# Substitutions in an antibody Fv against a DUF3303 domain-containing protein

The target is a DUF3303 domain-containing protein from the Terrabacteria group: MLWYCRFRWHENTRAEDVRRRVLEQHEAGTNKPDKIRGWYNLAGGGSGFLLVDTDDPHELTDLLQPYMDLVSWDVHAIYELRYQQMIDEFRQQLQATA

The starting Fv, with its heavy chain (HC) and light chain (LC) each numbered sequentially: VH: QVQLQQPGTDLVKPGASVKLSCKASGYTFTNLYIHWVKQRPGQGLEWIGNIWPLLDYINQNEKFKNKATLTVDKSSSTAYMHLSSLTSEDSAVYYCAIFGIDGSYWGQGTTLTVSS VL: DIVMTQSQKFMSTSVGDRVSVTCKASQNIENFLAWYQQKPGQSPKALIYSASNRYSGVPDRFTGSGSGTDFTLTISDVQSEDLTEYFCEQRFKLPATFGGGTKLEIK

Predicted complex (target, then binder):
Amino acid sequence: MLWYCRFRWHENTRAEDVRRRVLEQHEAGTNKPDKIRGWYNLAGGGSGFLLVDTDDPHELTDLLQPYMDLVSWDVHAIYELRYQQMIDEFRQQLQATA
Amino acid sequence: QVQLQQPGTDLVKPGASVKLSCKASGYTFTNLYIHWVKQRPGQGLEWIGNIWPLLDYINQNEKFKNKATLTVDKSSSTAYMHLSSLTSEDSAVYYCAIFGIDGSYWGQGTTLTVSS
Amino acid sequence: DIVMTQSQKFMSTSVGDRVSVTCKASQNIENFLAWYQQKPGQSPKALIYSASNRYSGVPDRFTGSGSGTDFTLTISDVQSEDLTEYFCEQRFKLPATFGGGTKLEIK
């Protein structure tokens, strides 16, 4: 299952705090890099998102909670849509109801 | 100066339990995970788990989930590992360690002997 | 669990030589590989992080290389104090796992 995990820095969060926290969790093995499909910042800074691939909500929580004093998370389950596959599926669904 | 202090030896009987300590100093105790590692002669190193003192988050090797229990005492900056139902397979050196951006810091290890 | 294999348990070398210690991961761990040195009766000391980066205070003669599954620690101009044991470790996916170790001995 794929998760969109948007983070927003708290007003008092400094970049050094984020860098230090990320490295601390990295050294502990708790960032779960094998589950991270993508890590993106907004170009203006102070926000970004992770794409996390896990079927276990506890595993997702374990990844995100160590950062909750620095950032707020907005988390959504997502799924990939491939253009041609979706076109084929929609056509088939509409034909079945016609 | 970052230091992790462990007792040098402990001798226990089979079937008993033991609580190993790791007293930390020279850094902010809640900032870093404390890791526990087992080393038997000729068998290398096994990671038991770690604990983050800030939130009491524990990550533990499934191999040790029924053997070891990790705790911390923030007021004394001390980490503990409780080992239960001891057998001769538990005879080993047990290290605590922390990993910072400038390197690793290890205790000197506690040599546990489980004697029948 | 990710198995870390150091295929040579013992390696013979001489002071001044160049020696390479190998480590193989059972699956891709990218560059999430550390190297440790352990002298008899002492706790491990970290040498290399992220496969190729030396920690401060580690002599230049220690060089880490590799990525993915195959990793190498190379010691150039071996010194007498280097004739000890070396372990690889991964924390890419918990549980953290160590290689079985390689002891460097005098030829």

All structures and binding outcomes here are computed predictions, not measurements.

1. If the HC Y33N variant were made, would it lose grip on the target? Prediction: no, its grip stays about the same. In CDR-H1, HC Tyr33 hydrogen-bonds to target Gln25 and lies against Gln25, Ala28 and Thr30. The smaller asparagine keeps only the Ala28 contact, while HC Leu32 gains one with target Glu24, perhaps offsetting the loss. The starting Fv remains the working design.

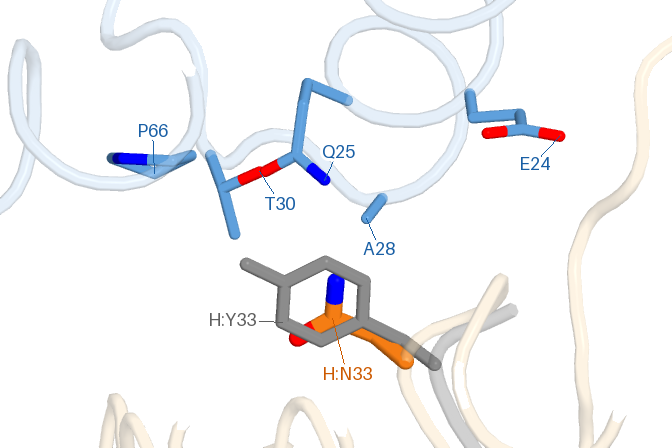
HC Y33N, with the old side chain gray, the new one orange, and target Glu24, Gln25, Ala28, Thr30 and Pro66 blue. In every panel, a dashed line is a polar contact in that particular model; a bond that most other predictions lack is treated as absent in the text.

2. Does HC F99Y with LC L94F leave affinity intact? Prediction: no, affinity drops. In CDR-H3, HC Tyr99 rests against target Glu27, which the phenylalanine only grazes. In CDR-L3, LC Phe94 keeps leucine's contact with target Gly29 and adds Thr30. However, HC Asn50 loses its hydrogen bond to the target's Ala28 backbone. The larger side chains may shift the fit, though neither can be blamed alone, and neither is kept.

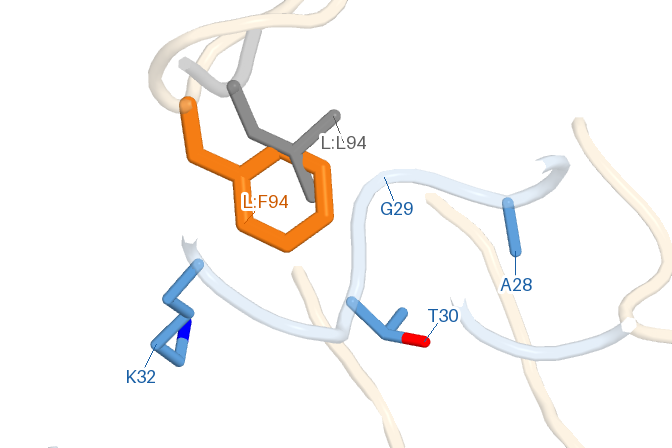
LC L94F beside target Ala28, Gly29, Thr30 and Lys32.

3. Compared with the working design, does HC N31M/Y33R/N50E with LC L94H improve binding? Prediction: no, binding declines sharply. The original residues touch the target between Glu24 and Thr30, with hydrogen bonds to Gln25 and Ala28. The variant cannot be placed reliably, so its contacts are unknown. Charged side chains may suit the small, neutral target residues around Ala28 poorly. The set is discarded.

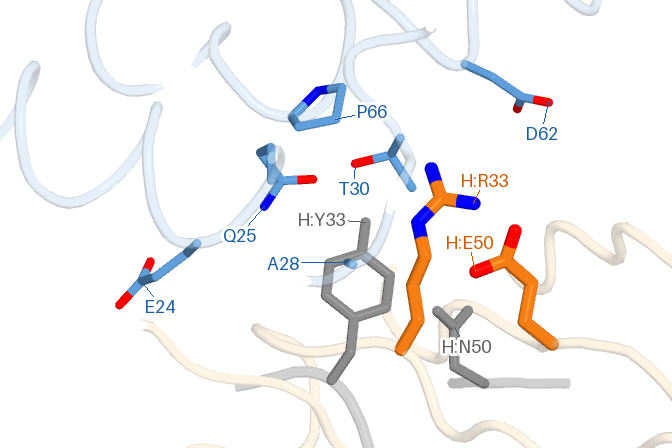
HC Y33R/N50E with target Glu24, Gln25, Ala28, Thr30, Asp62 and Pro66.

4. Does LC Y55R/R91Q/F92Y/L94F raise, lower or preserve binding? Prediction: it lowers it. In the working design, LC Arg91 forms a salt bridge with target Glu27 and hydrogen-bonds to its backbone. LC Phe92 meets target Pro33 and Asp34, LC Leu94 meets target Gly29, and LC Tyr55 has no lasting contact. No dependable arrangement emerges for the variant, which is dropped. Glutamine's inability to form the salt bridge is one possible cause.

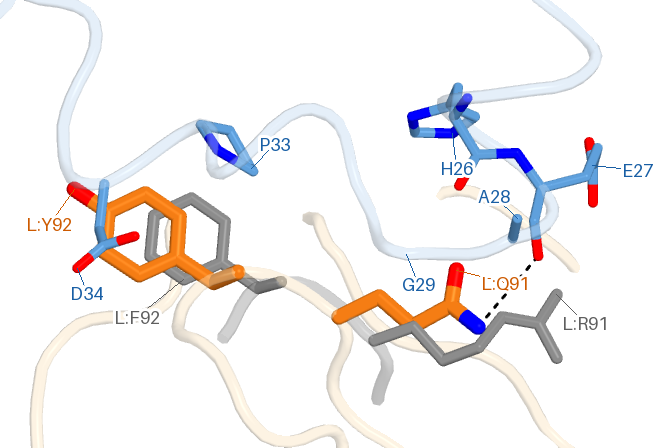
LC R91Q/F92Y near target His26, Glu27, Pro33 and Asp34.

5. Is binding preserved in the LC R91Y variant? Prediction: no, it is greatly reduced. This substitution alone leaves the Fv's position on the target uncertain. Tyrosine has no positive charge to pair with target Glu27, which suggests that arginine's hold on that residue's side chain and backbone anchors the interface. LC Arg91 stays.

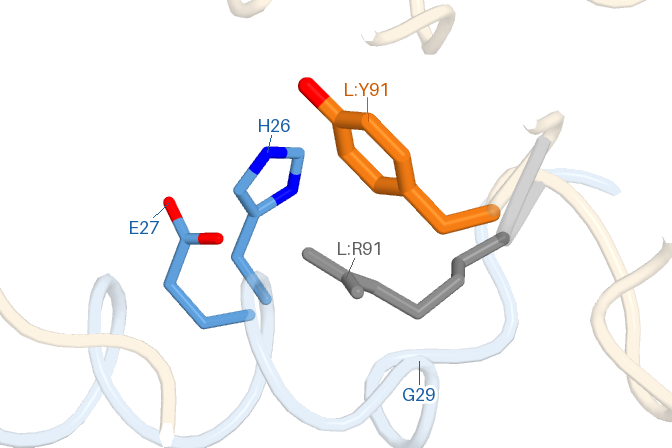
LC R91Y, laid onto the working design's pose, with target His26, Glu27 and Gly29.

6. Does HC Y33H reduce how well the binder holds the target? Prediction: no, the hold becomes firmer. Histidine gives up tyrosine's contacts with target Gln25 and Thr30, stays against Ala28, and hydrogen-bonds to Glu24 through both its backbone and its side chain. HC Leu32 also reaches target Glu24, but it does so with HC Asn33 too, so the compact polar ring is the likelier source of the gain. This variant becomes the working design.

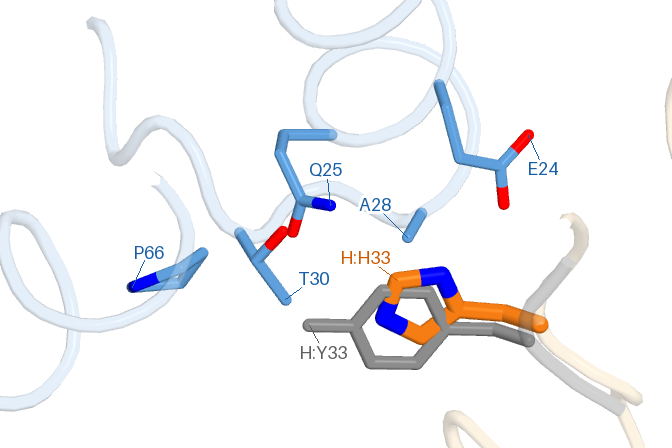
HC Y33H among target Glu24, Gln25, Ala28, Thr30 and Pro66.

7. Would a variant with HC N50H and LC F92Y lose grip on the target? Prediction: no, its grip would tighten. In CDR-H2, HC His50 keeps asparagine's hydrogen bond to the target's Ala28 backbone and also nestles against that residue. LC Tyr92 covers target Pro33 and Asp34 as phenylalanine does. Elsewhere, HC Ile101 gains contact with target Arg20, and HC His33 loses its hydrogen bonds to target Glu24, so those appear dispensable. A closer fit around target Ala28 may help, but the substitutions are not tested separately. Both are carried forward.

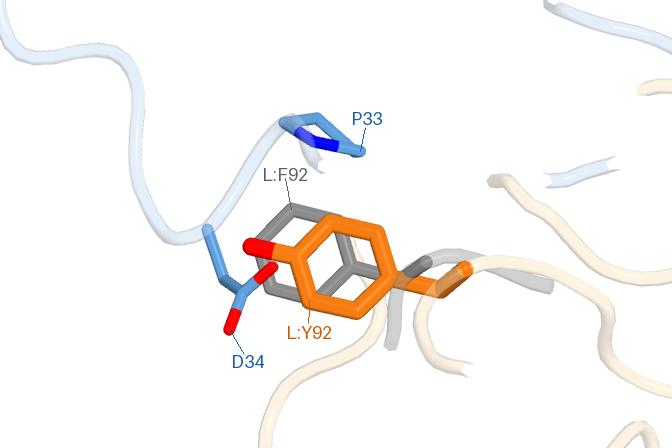
LC F92Y beside target Pro33 and Asp34.

8. Does HC L54N/Y57N/F99H/D102S leave affinity intact? Prediction: affinity actually increases. HC Asn57 hydrogen-bonds to target Gln65, which the tyrosine only brushes. Little else changes: HC position 54 still skims target Arg21, though no longer Asp69, HC position 99 still leans on target Glu27, and HC position 102 makes no steady contact either way. Pairing two amides at target Gln65 is a plausible benefit, although no variant isolates it. All four substitutions enter the working design.

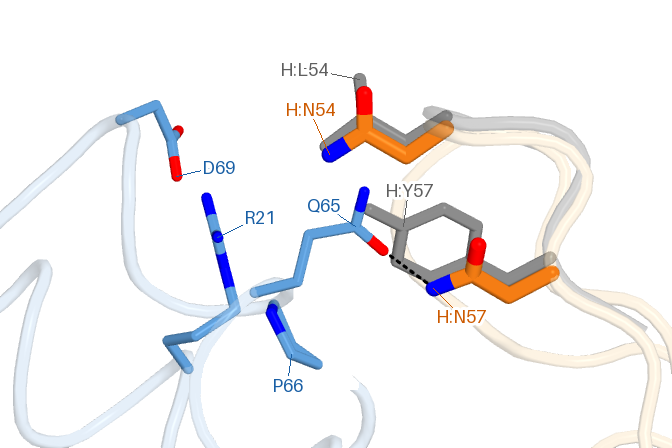
HC L54N/Y57N with target Arg21, Gln65, Pro66 and Asp69.

9. Does HC H33T/I101V with LC Y92R/L94T bind better than the working design? Prediction: no, binding declines steeply. Before the change, HC His33 contacts target Ala28 and Thr30, HC Ile101 lies along target Arg20, Leu23 and Glu24, and the two LC residues cover target Gly29, Pro33 and Asp34. The variant has no trustworthy bound structure. Shrinking three side chains and replacing a ring with a charge may remove too much packing. None is kept.

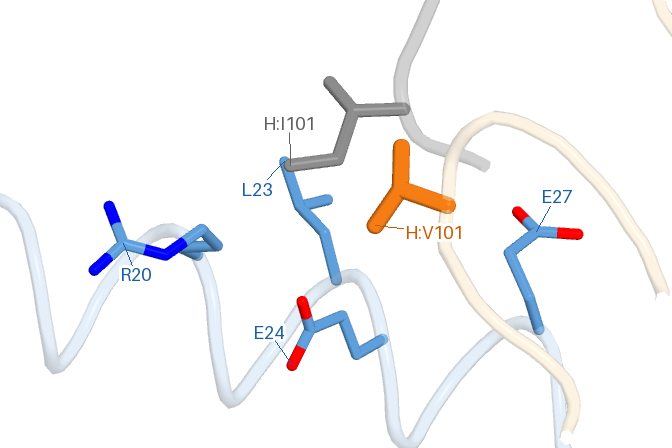
HC I101V beside target Arg20, Leu23, Glu24 and Glu27.

10. Does HC H33M/W52Y with LC K93H/L94N raise, lower or preserve binding? Prediction: it lowers it greatly. HC Trp52 spans target Arg21 and Pro66, HC His33 and LC Leu94 cover target Ala28 to Thr30, and LC Lys93 only grazes target Asp34. Where the replacements sit is unresolved. Losing the broad tryptophan ring or the nonpolar leucine could matter, but the effects cannot be separated. The working design stands.

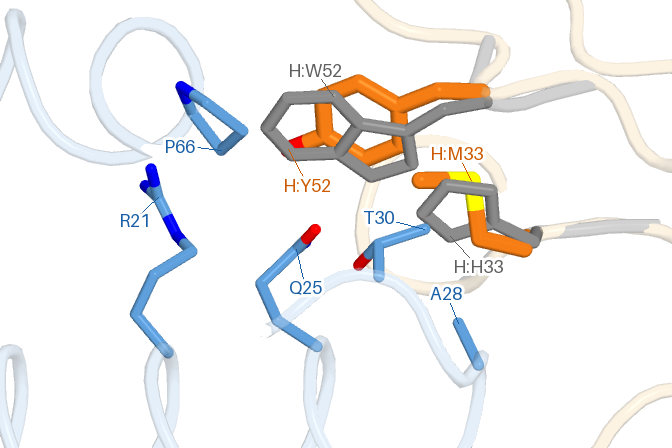
HC H33M/W52Y, laid onto the working design's pose, with target Arg21, Gln25, Ala28, Thr30 and Pro66.

11. Is binding preserved with HC N57S/G100F and LC S50M/R91V? Prediction: no, it is much reduced. The set removes both LC Arg91, the partner of target Glu27, and HC Asn57, the partner of target Gln65. It also adds bulk where HC Gly100 and LC Ser50 lightly touch target Glu27 and His26, respectively. The variant finds no convincing placement and is dropped. Given trial 5, losing the arginine could be enough to explain this.

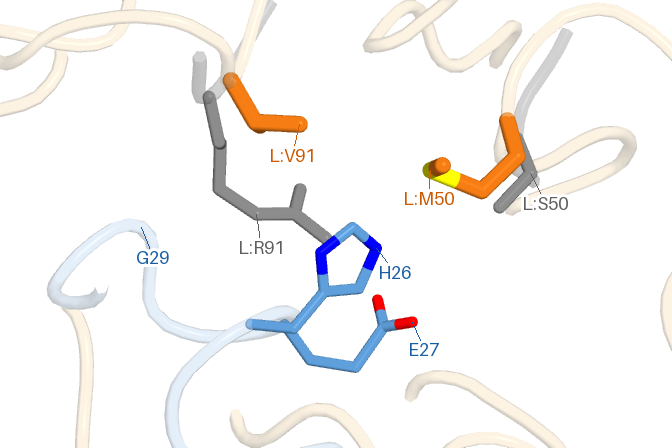
LC S50M/R91V, laid onto the working design's pose, with target His26, Glu27 and Gly29.

12. Does HC H35D weaken the binder's hold? Prediction: no, the hold is essentially unaffected. HC His35, in CDR-H1, touches target Ala28, whereas aspartate makes no steady contact. HC His50 also loses its hydrogen bond to the target's Ala28 backbone. The contacts do not explain why these losses cost so little. With no gain, the working design keeps HC His35.

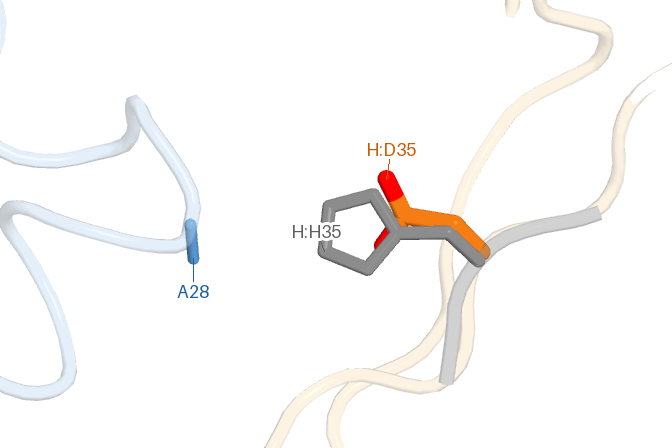
HC H35D beside target Ala28.

13. Would a variant with HC L55I and LC R91K/Y92R/L94Y lose grip on the target? Prediction: yes, its grip would loosen greatly. HC Leu55 rests on target Gln65, and the three LC residues engage target Glu27, Gly29, Pro33 and Asp34. The new contacts cannot be assigned with confidence. Lysine keeps the charge but lacks arginine's flat hydrogen-bonding group, which may matter, though the other substitutions could equally be responsible. The set is rejected.

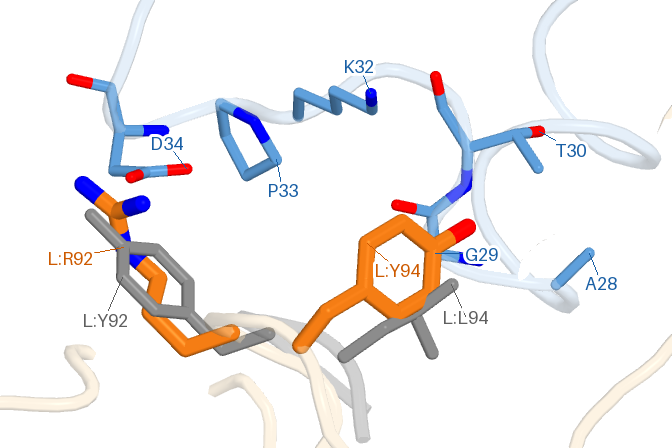
LC Y92R/L94Y near target Gly29, Thr30, Lys32, Pro33 and Asp34.

14. Does HC N31R/H35L/H99Y with LC R91N leave affinity intact? Prediction: no, affinity drops. HC Arg31 turns a glancing contact with target Glu24 into a salt bridge, but sits near the like charge of target Arg20. HC Leu35 loses touch with target Ala28, HC His50 loses its hydrogen bond there, and HC Tyr99 stays against target Glu27. LC Asn91 bonds to the target's His26 backbone instead of holding Glu27. The new salt bridge apparently cannot make up for these losses, and nothing is carried forward.

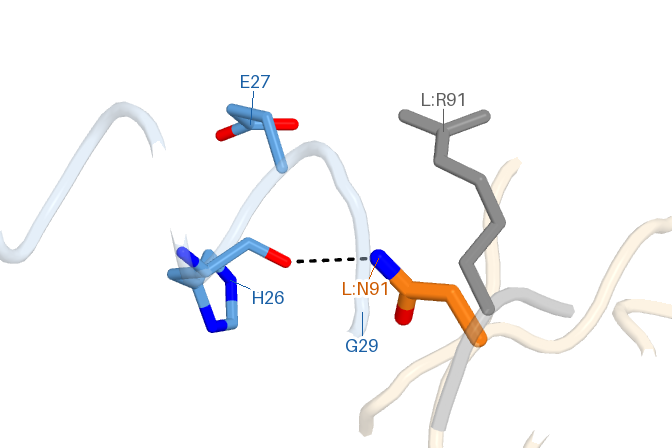
LC R91N with target His26, Glu27 and Gly29.

15. Compared with the working design, does LC L94E improve binding? Prediction: no, binding declines sharply. Glutamate trades leucine's contact with target Gly29 for a salt bridge with target Lys32. HC His50 loses both its hydrogen bond and its packing at target Ala28 and meets Thr30 instead, while LC Lys93 settles against target Asp34. Leucine's nonpolar fit over the glycine may keep the neighbouring residues seated, which seems worth more than an added charge pair. LC Leu94 stays.

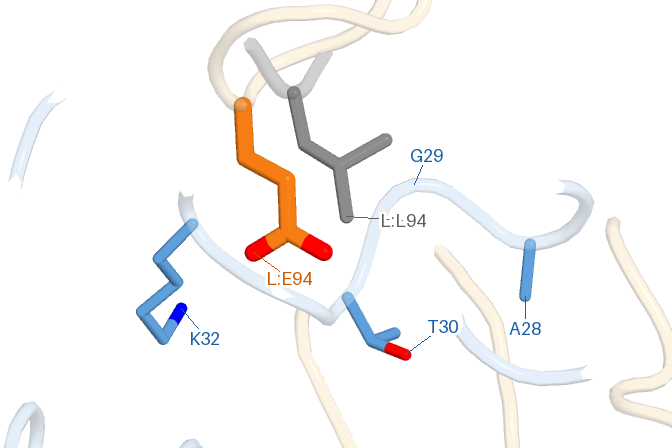
LC L94E beside target Ala28, Gly29, Thr30 and Lys32.

16. Does HC L32I/H33Y/H50A/I101L raise, lower or preserve binding? Prediction: it lowers it greatly. HC Ile32 loses target Glu24 and HC Ala50 loses target Ala28, while HC Leu101 keeps isoleucine's contacts. HC Tyr33 leaves target Ala28, touching Gln25, Thr30 and Pro66 and bonding to the Asp62 backbone. HC Asn57 and Asn59 gain hydrogen bonds to target Asp62 and Lys32, respectively, and LC Lys93 meets target Asp34, but LC Leu94 loses target Gly29. The added bonds seem a poor exchange for the fit over target Ala28 and Gly29, and the set is discarded.

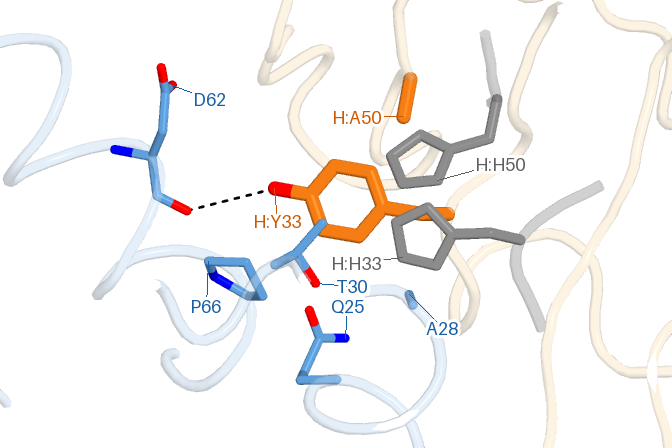
HC H33Y/H50A with target Gln25, Ala28, Thr30, Asp62 and Pro66.

The best design overall comes from trial 8 and carries HC Y33H/N50H/L54N/Y57N/F99H/D102S and LC F92Y. It is predicted to bind far better than the starting Fv, and its interface is modelled with confidence.

Final design: VH: QVQLQQPGTDLVKPGASVKLSCKASGYTFTNLHIHWVKQRPGQGLEWIGHIWPNLDNINQNEKFKNKATLTVDKSSSTAYMHLSSLTSEDSAVYYCAIHGISGSYWGQGTTLTVSS VL: DIVMTQSQKFMSTSVGDRVSVTCKASQNIENFLAWYQQKPGQSPKALIYSASNRYSGVPDRFTGSGSGTDFTLTISDVQSEDLTEYFCEQRYKLPATFGGGTKLEIK

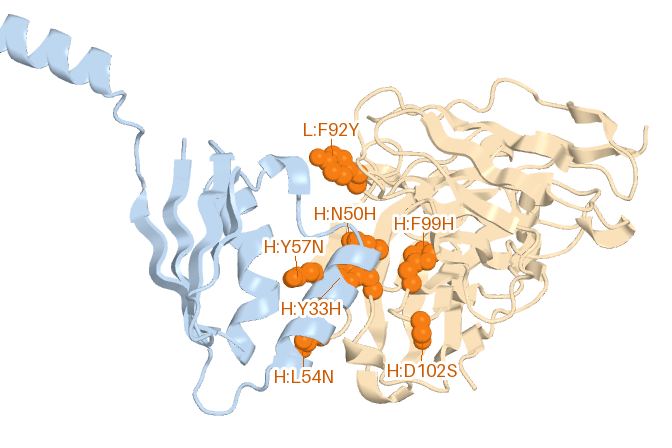
The whole final complex, with the target pale blue, the binder pale orange, and side chains that differ from the start as orange spheres.

The predictions favor a binder centred on target Glu27, Ala28 and Gly29, where a helix runs into a loop. Single substitutions give the clearest support for arginine at LC 91, pairing with target Glu27, nonpolar leucine at LC 94, covering target Gly29, and histidine at HC 33, beside target Ala28 and Thr30.

Combined substitutions also favor histidine at HC 50 against target Ala28 and a short amide at HC 57 for target Gln65. Around these, the best design keeps aromatic rings at LC 32 and 92 by target Pro33, tryptophan at HC 52 across target Arg21 and Pro66, and an aliphatic side chain at HC 101 near target Leu23. HC 35 appears more tolerant.

The predictions disfavor replacing LC Arg91 or LC Leu94, since every variant that changes either fares worse. They also disfavor adding salt bridges or hydrogen bonds at the rim when the central contacts are lost in exchange.